Substitutions in an antibody Fv against a PilZ domain protein

The target is a PilZ domain-containing protein from Hyphomicrobiales: MAHNPRAGDRRRVLKGAKIVFRNSSSVVDCTVRNLSDAGARLDVPSQAGIPDHFDLLIGGGDKPVKCVVRWRRLASIGVAFET

The starting Fv, numbered sequentially along its heavy (H:) and light (L:) chains: VH: QVQLQESGPGLVAPSQSLSITCTVSGFSLTSAAVNWVRQPPGKGLEWLGMIYYDGGTEYNSALKSRLSISKDNSKSQVFLKMNSLHTDDTARYYCARFTNGTIDYWGQGTTVTVSS VL: DIVLTQSPASLSASVGETVTITCRASGNIDKDLAWYQQKQGKSPQLLVYYASNLADGVPSRFSGSGSGTQYSLKINSLQPDDFGSYYCQHEDFPFTFGGGTKLEIK

All structures and outcomes here were computed, not measured, and real binding may differ.

The first design changed L:phenylalanine 93 to tyrosine in CDR-L3. The phenylalanine lay against the target's Arg10, and its backbone hydrogen-bonded to Asn34 (residues without a prefix belong to the target). The substitution was predicted to be harmful, so the starting Fv remained the baseline. The variant had no reliable binding pose. Tyrosine adds only a hydroxyl, which may have lacked room or a partner.

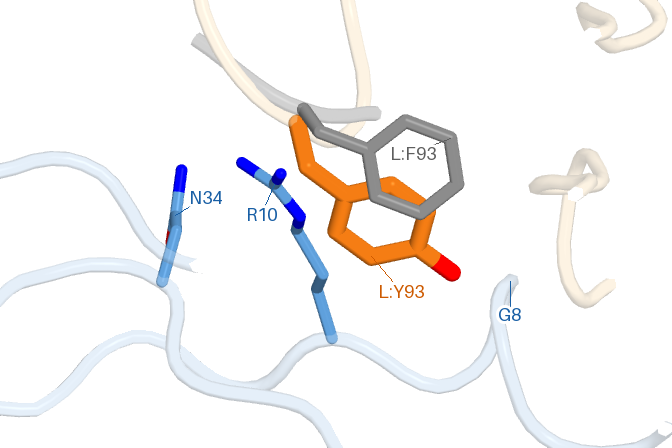
L:Phe93 to tyrosine near Gly8, Arg10 and Asn34, with the old side chain gray, the new one orange and target residues blue. Throughout, dashed lines are the polar contacts of just the one model drawn; the text goes by what most predictions agree on, which may be fewer bonds.

The next design took L:phenylalanine 93 to aspartate, replacing the ring beside Arg10 with an acid. This was predicted to destabilize the complex and was dropped. Its placement was uncertain, but perhaps a short carboxylate could not replace a nonpolar surface against the arginine, despite the complementary charge.

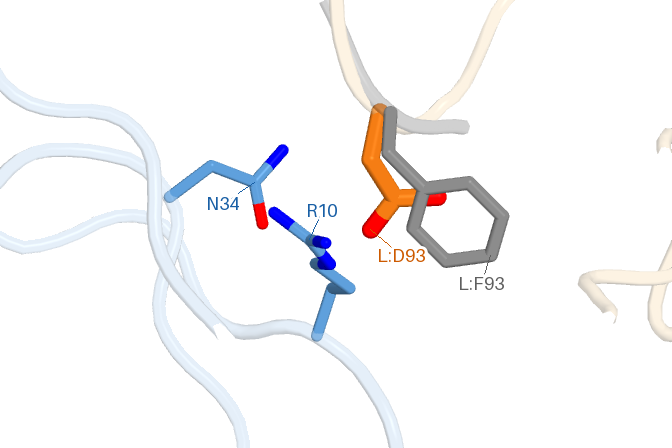
L:Phe93 to aspartate, overlaid on the baseline pose, with Arg10 and Asn34.

H:asparagine 100 to phenylalanine was then paired with L:glutamate 91 to glutamine. The asparagine only grazed Trp71, Arg72 and Arg73, while the glutamate held Arg73 through a salt bridge and a backbone hydrogen bond. The pair was predicted to be harmful and was not kept. No dependable pose emerged. Either the lost charge or the added bulk in CDR-H3 could have been responsible.

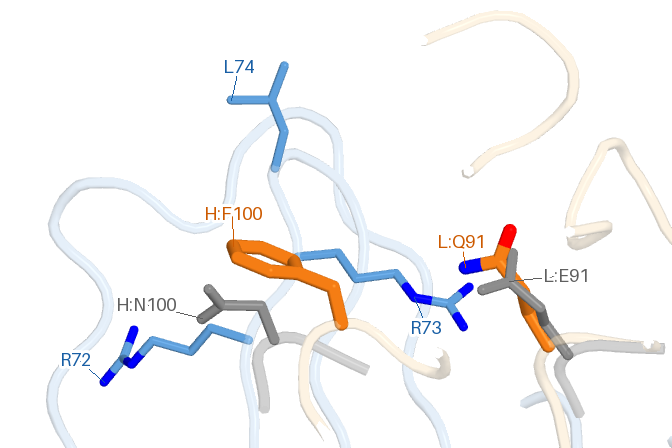
H:Asn100 to phenylalanine and L:Glu91 to glutamine, overlaid on the baseline pose, with Arg72, Arg73 and Leu74.

Another design combined L:aspartate 30 to tyrosine with L:phenylalanine 93 to leucine. The aspartate, in CDR-L1, rested on Arg33 and formed a salt bridge with it, and the phenylalanine contacted Arg10 and Asn34. Together the substitutions were predicted to stabilize the complex, and this became the baseline. L:Tyr30 lay against Arg33 without the salt bridge, and L:Leu93 preserved both of the phenylalanine's contacts. Hydrogen bonds from L:His90 to Arg12 and from the L:Glu91 backbone to Arg73 disappeared. Arginine offers a flat face and an aliphatic stalk that may suit uncharged partners, though neither substitution could be credited alone.

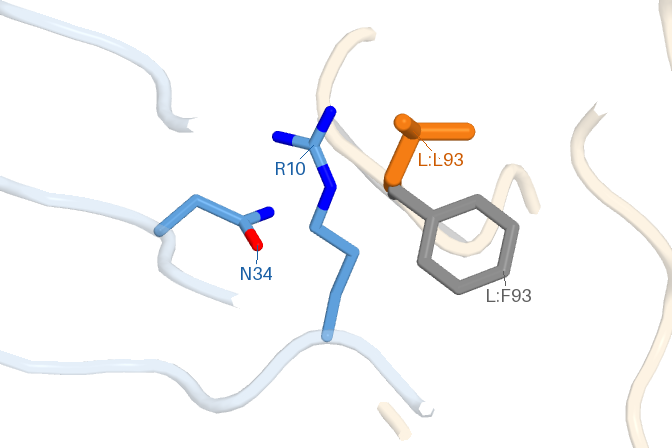
L:Phe93 to leucine, with Arg10 and Asn34.

In CDR-H2, H:glutamate 58 to glycine removed a side chain that leaned on Arg10 and made a salt bridge to it. The change was predicted to be very harmful, and the glutamate stayed. The model could no longer place the Fv with confidence. Glycine offers neither charge nor side-chain packing, so Arg10 probably lost an important partner.

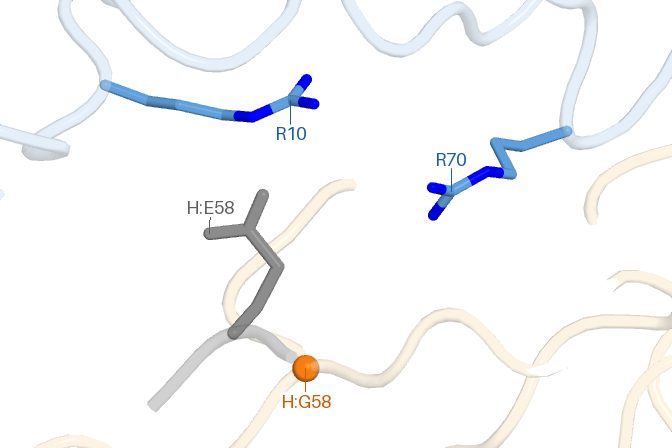
H:Glu58 to glycine, with Arg10 and Arg70.

H:glycine 101 to tyrosine put a ring at a CDR-H3 position whose backbone hydrogen-bonded to Arg73. This was predicted to destabilize the complex severely and was discarded. The pose was too uncertain to read. The loop may need glycine's small size or unusual backbone angles to approach Arg73.

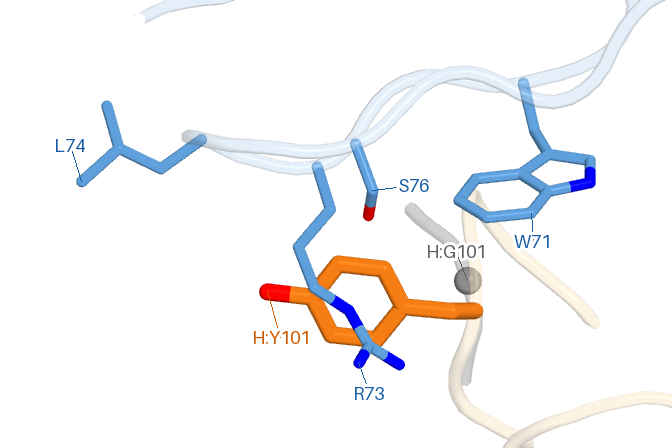
H:Gly101 to tyrosine, overlaid on the baseline pose, with Trp71, Arg73, Leu74 and Ser76.

Next came L:aspartate 92 to tyrosine. The aspartate nestled against Asn34 and Arg41, with a hydrogen bond to the first and a salt bridge to the second. Its replacement was predicted to be highly harmful, leaving the baseline unchanged. No trustworthy contacts could be assigned, but a large neutral ring was presumably a poor match for a spot served by a compact carboxylate.

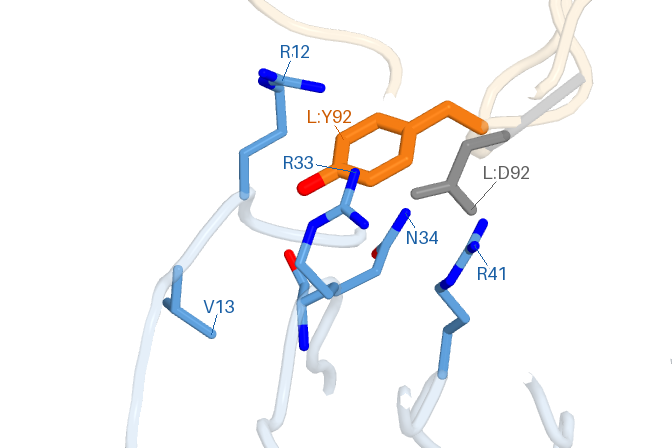
L:Asp92 to tyrosine, overlaid on the baseline pose, with Arg12, Arg33, Asn34 and Arg41.

L:tyrosine 30 to valine was tried alongside L:tyrosine 50 to phenylalanine. The first tyrosine lay on Arg33, and the second, in CDR-L2, just brushed Arg73. The pair was predicted to be harmless but no real gain, so both tyrosines were retained. L:Val30 still sat against Arg33, and L:Phe50 lightly touched Arg73 and Leu74. Unless the effects cancelled, neither a ring at L:30 nor a hydroxyl at L:50 was essential.

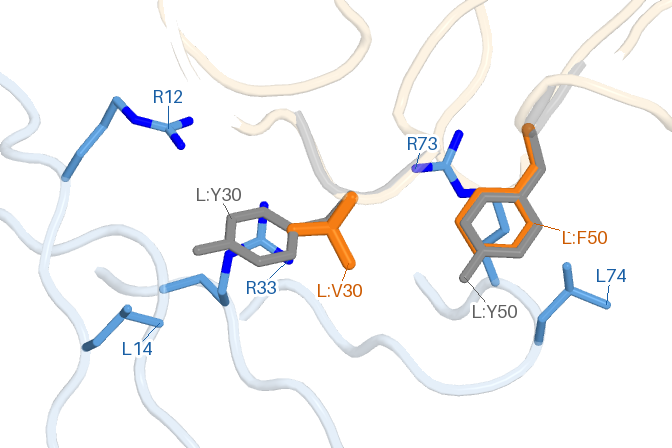
L:Tyr30 to valine and L:Tyr50 to phenylalanine, with Arg33, Arg73 and Leu74.

A further design joined L:aspartate 92 to glutamate with L:leucine 93 to glutamine, altering the neighbours that engaged Asn34, Arg41 and Arg10. It was predicted to destabilize the complex greatly and was set aside. The binding mode became unclear. The longer acid, the more polar residue beside Arg10, or both might have been at fault.

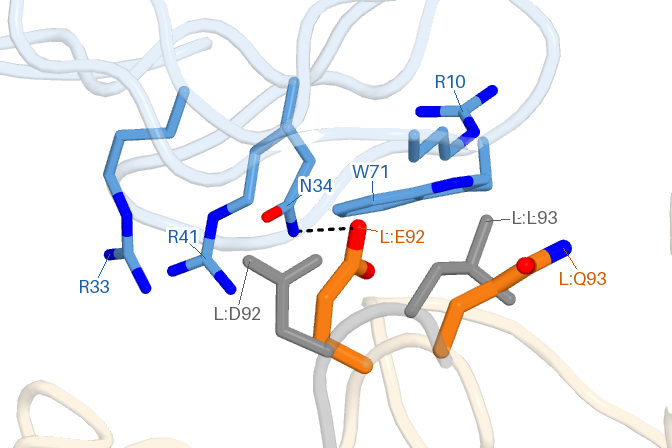
L:Asp92 to glutamate and L:Leu93 to glutamine, with Arg10, Asn34 and Arg41.

L:aspartate 92 to glutamate was also made alone, lengthening the partner of Asn34 and Arg41 by one methylene. This was predicted to be very harmful too, and the aspartate remained. Again the pose was unreliable. Since the charge was preserved, the position seemed to demand aspartate's exact reach. This substitution was enough to account for the previous result, leaving the glutamine's effect unknown.

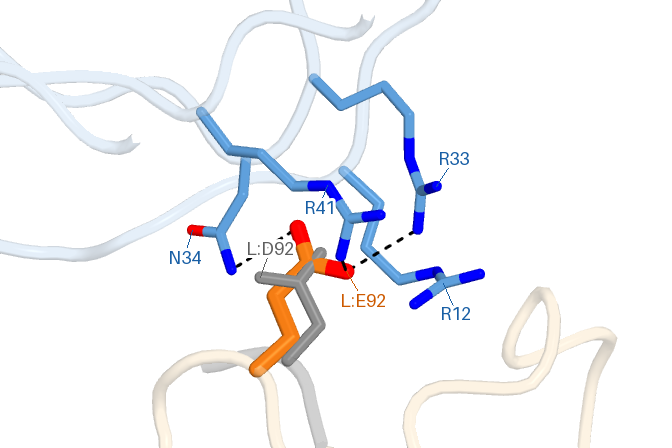
L:Asp92 to glutamate, with Arg12, Arg33, Asn34 and Arg41.

Back in CDR-H2, H:tyrosine 52 to glycine was combined with H:tyrosine 53 to arginine. Both rings lay against Arg70, and H:Tyr53 also hydrogen-bonded to the backbone of Val69. The combination was predicted to destabilize the complex badly and was not carried forward. The Fv had no convincing placement. Stripping away both rings and bringing a positive charge near Arg70 could each have contributed.

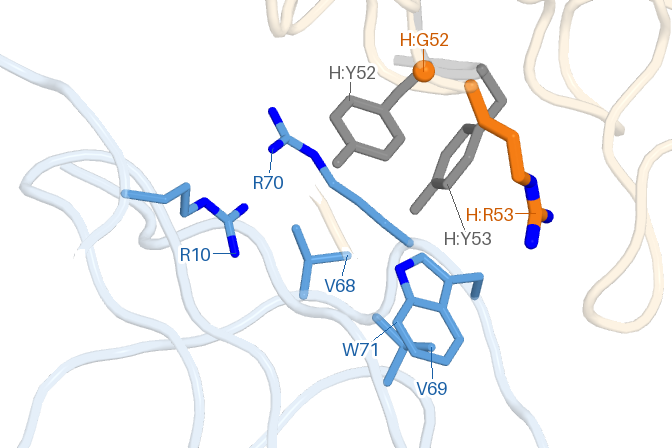
H:Tyr52 to glycine and H:Tyr53 to arginine, overlaid on the baseline pose, with Val69, Arg70 and Trp71.

H:tyrosine 52 to serine swapped just one of the rings on Arg70 for a small hydroxyl-bearing side chain. It was predicted to be strongly harmful, and the baseline stood. With no firm pose to inspect, the likeliest reading was that serine was too short to cover the arginine.

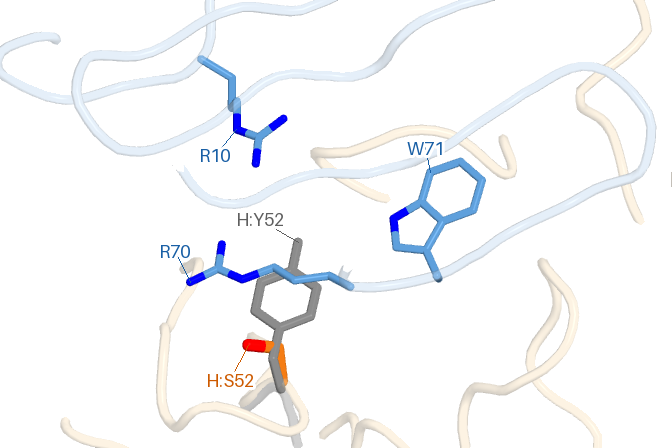
H:Tyr52 to serine, overlaid on the baseline pose, with Arg10, Arg70 and Trp71.

H:tyrosine 52 to leucine offered Arg70 an aliphatic side chain in place of the ring. This was likewise predicted to destabilize the complex sharply, so the tyrosine was kept. The pose was again unresolved. With neither serine nor leucine sufficing, the flat aromatic face probably mattered, perhaps through a cation-pi interaction.

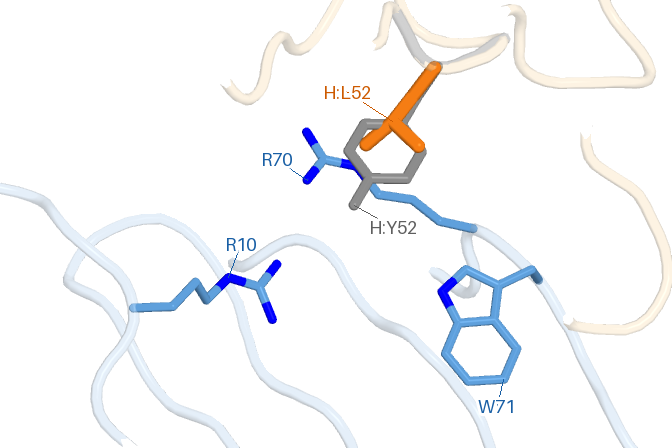
H:Tyr52 to leucine, overlaid on the baseline pose, with Arg10, Arg70 and Trp71.

In CDR-H1, H:alanine 33 to glycine trimmed a residue with no consistent target contact. The substitution was predicted to be helpful and entered the baseline. The glycine made no consistent contact either, so the contacts did not explain the gain. Losing the methyl might have let nearby loops settle differently.

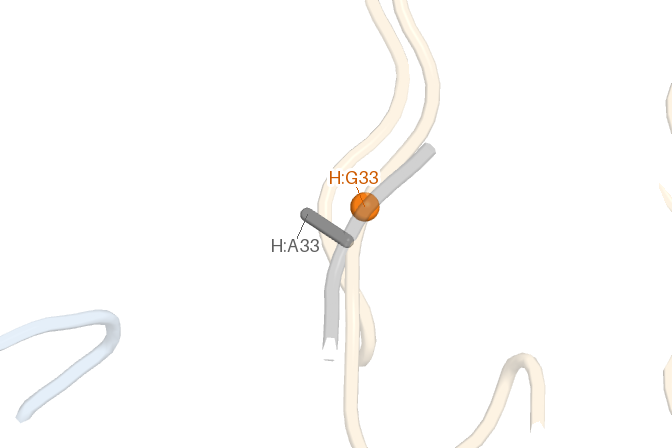
H:Ala33 to glycine, with no target residue close enough to draw.

L:glutamate 91 to glycine removed a side chain that lay along Arg73 and formed a salt bridge with it. That was predicted to be very harmful and was rejected. The model settled on no clear pose. The earlier glutamine variant had also lost this charge, but glycine additionally removes packing and loosens CDR-L3, so charge need not have been the whole cause.

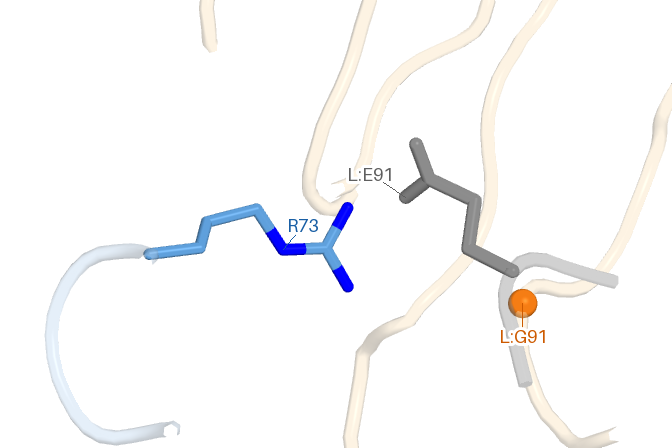
L:Glu91 to glycine, overlaid on the baseline pose, with Arg73.

H:threonine 102 to arginine replaced a CDR-H3 residue that hydrogen-bonded to Arg73. It was predicted to stabilize the complex and became the new baseline. H:Arg102 lay against Arg73 despite their like charges, and the backbones of H:Asn100 and L:Glu91 gained hydrogen bonds to Arg73. Meanwhile L:Glu91 lost its salt bridge and side-chain packing there, and L:Tyr50 lost its contact with Leu74. Arginines can stack, particularly with acids nearby, and this packing plus the backbone bonds may have outweighed the repulsion and the losses.

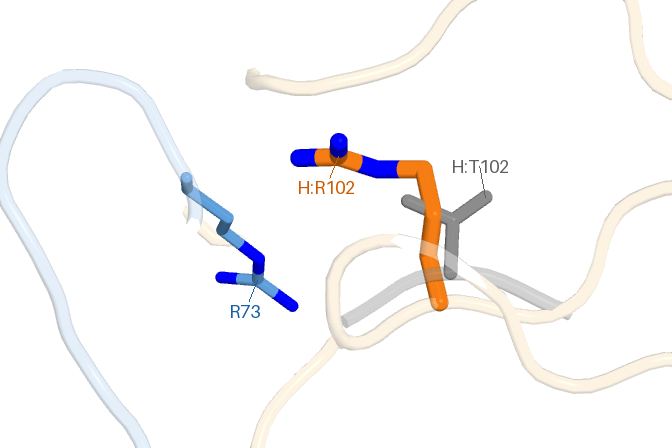
H:Thr102 to arginine, with Arg73.

H:glycine 101 to isoleucine was then paired with L:aspartate 32 to tryptophan. The glycine backbone bonded to Arg73, and the aspartate formed salt bridges with Arg33, Arg41 and Arg73. The design was predicted to be severely harmful and was dropped. No credible pose was found. Removing the acid from that basic cluster looked costly, but added bulk at H:101 had already fared badly, so the blame could not be divided.

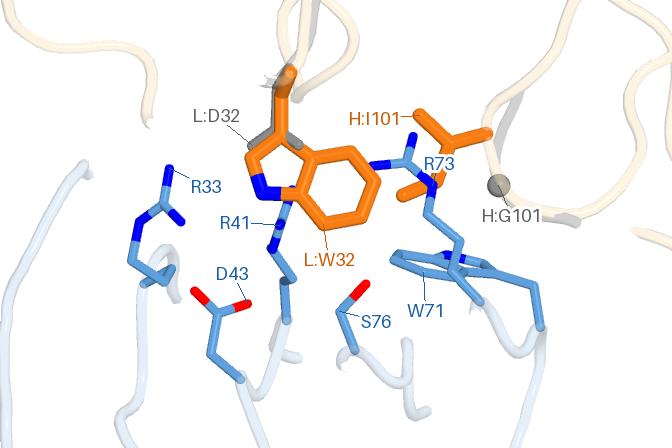
L:Asp32 to tryptophan and H:Gly101 to isoleucine, overlaid on the baseline pose, with Arg33, Arg41, Trp71 and Arg73.

L:isoleucine 29 to valine shortened a CDR-L1 residue that only skimmed Arg33. It was predicted to be harmless, with no clear benefit, and the isoleucine was kept. Valine made the same glancing contact, suggesting that the extra carbon did little at the interface.

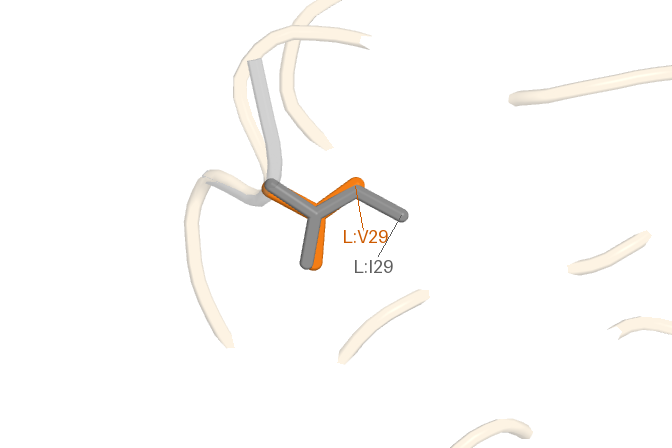
L:Ile29 to valine, with no target residue close enough to draw.

The best design overall carried H:Gly33, H:Arg102, L:Tyr30 and L:Leu93. It was predicted to form a far more stable complex than the starting Fv, with a confidently modelled interface.

Its sequence: VH: QVQLQESGPGLVAPSQSLSITCTVSGFSLTSAGVNWVRQPPGKGLEWLGMIYYDGGTEYNSALKSRLSISKDNSKSQVFLKMNSLHTDDTARYYCARFTNGRIDYWGQGTTVTVSS VL: DIVLTQSPASLSASVGETVTITCRASGNIYKDLAWYQQKQGKSPQLLVYYASNLADGVPSRFSGSGSGTQYSLKINSLQPDDFGSYYCQHEDLPFTFGGGTKLEIK

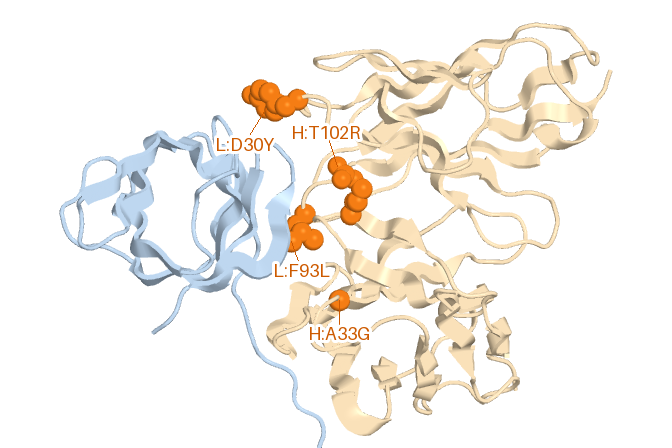
The whole final complex, with the target pale blue, the binder pale orange and side chains that differ from the start as orange spheres.

On this arginine-rich surface, the predictions favored precisely placed acids together with side chains that lie against the arginines. The acids best supported by single substitutions were H:Glu58 at Arg10 and L:Asp92 at Asn34 and Arg41. L:Glu91 was also worth keeping, although it ended up bonding to Arg73 through its backbone. L:Asp32 bridged Arg33, Arg41 and Arg73, and H:Asp54 paired with Arg70, but neither was tested alone.

For packing, the predictions favored tyrosine at H:52 against Arg70, accompanied in the model by H:Tyr53, with H:Phe98 on Trp71. Leucine or phenylalanine at L:93 covered Arg10, and tyrosine or valine at L:30 covered Arg33. Around Arg73, the preference was for glycine at H:101, arginine at H:102 and backbone hydrogen bonds. Glycine was also preferred at H:33, for unclear reasons. In the framework, H:Lys64 reached Ala7 and Asp9 and L:Ile2 met Arg12, both untested.

The predictions argued against lengthening L:Asp92, stripping the side chain from H:Glu58 or L:Glu91, removing the ring at H:52, adding bulk at H:101, or putting tyrosine or aspartate at L:93. Charge alone was a poor guide, since an added acid was predicted to be harmful and an added arginine helpful.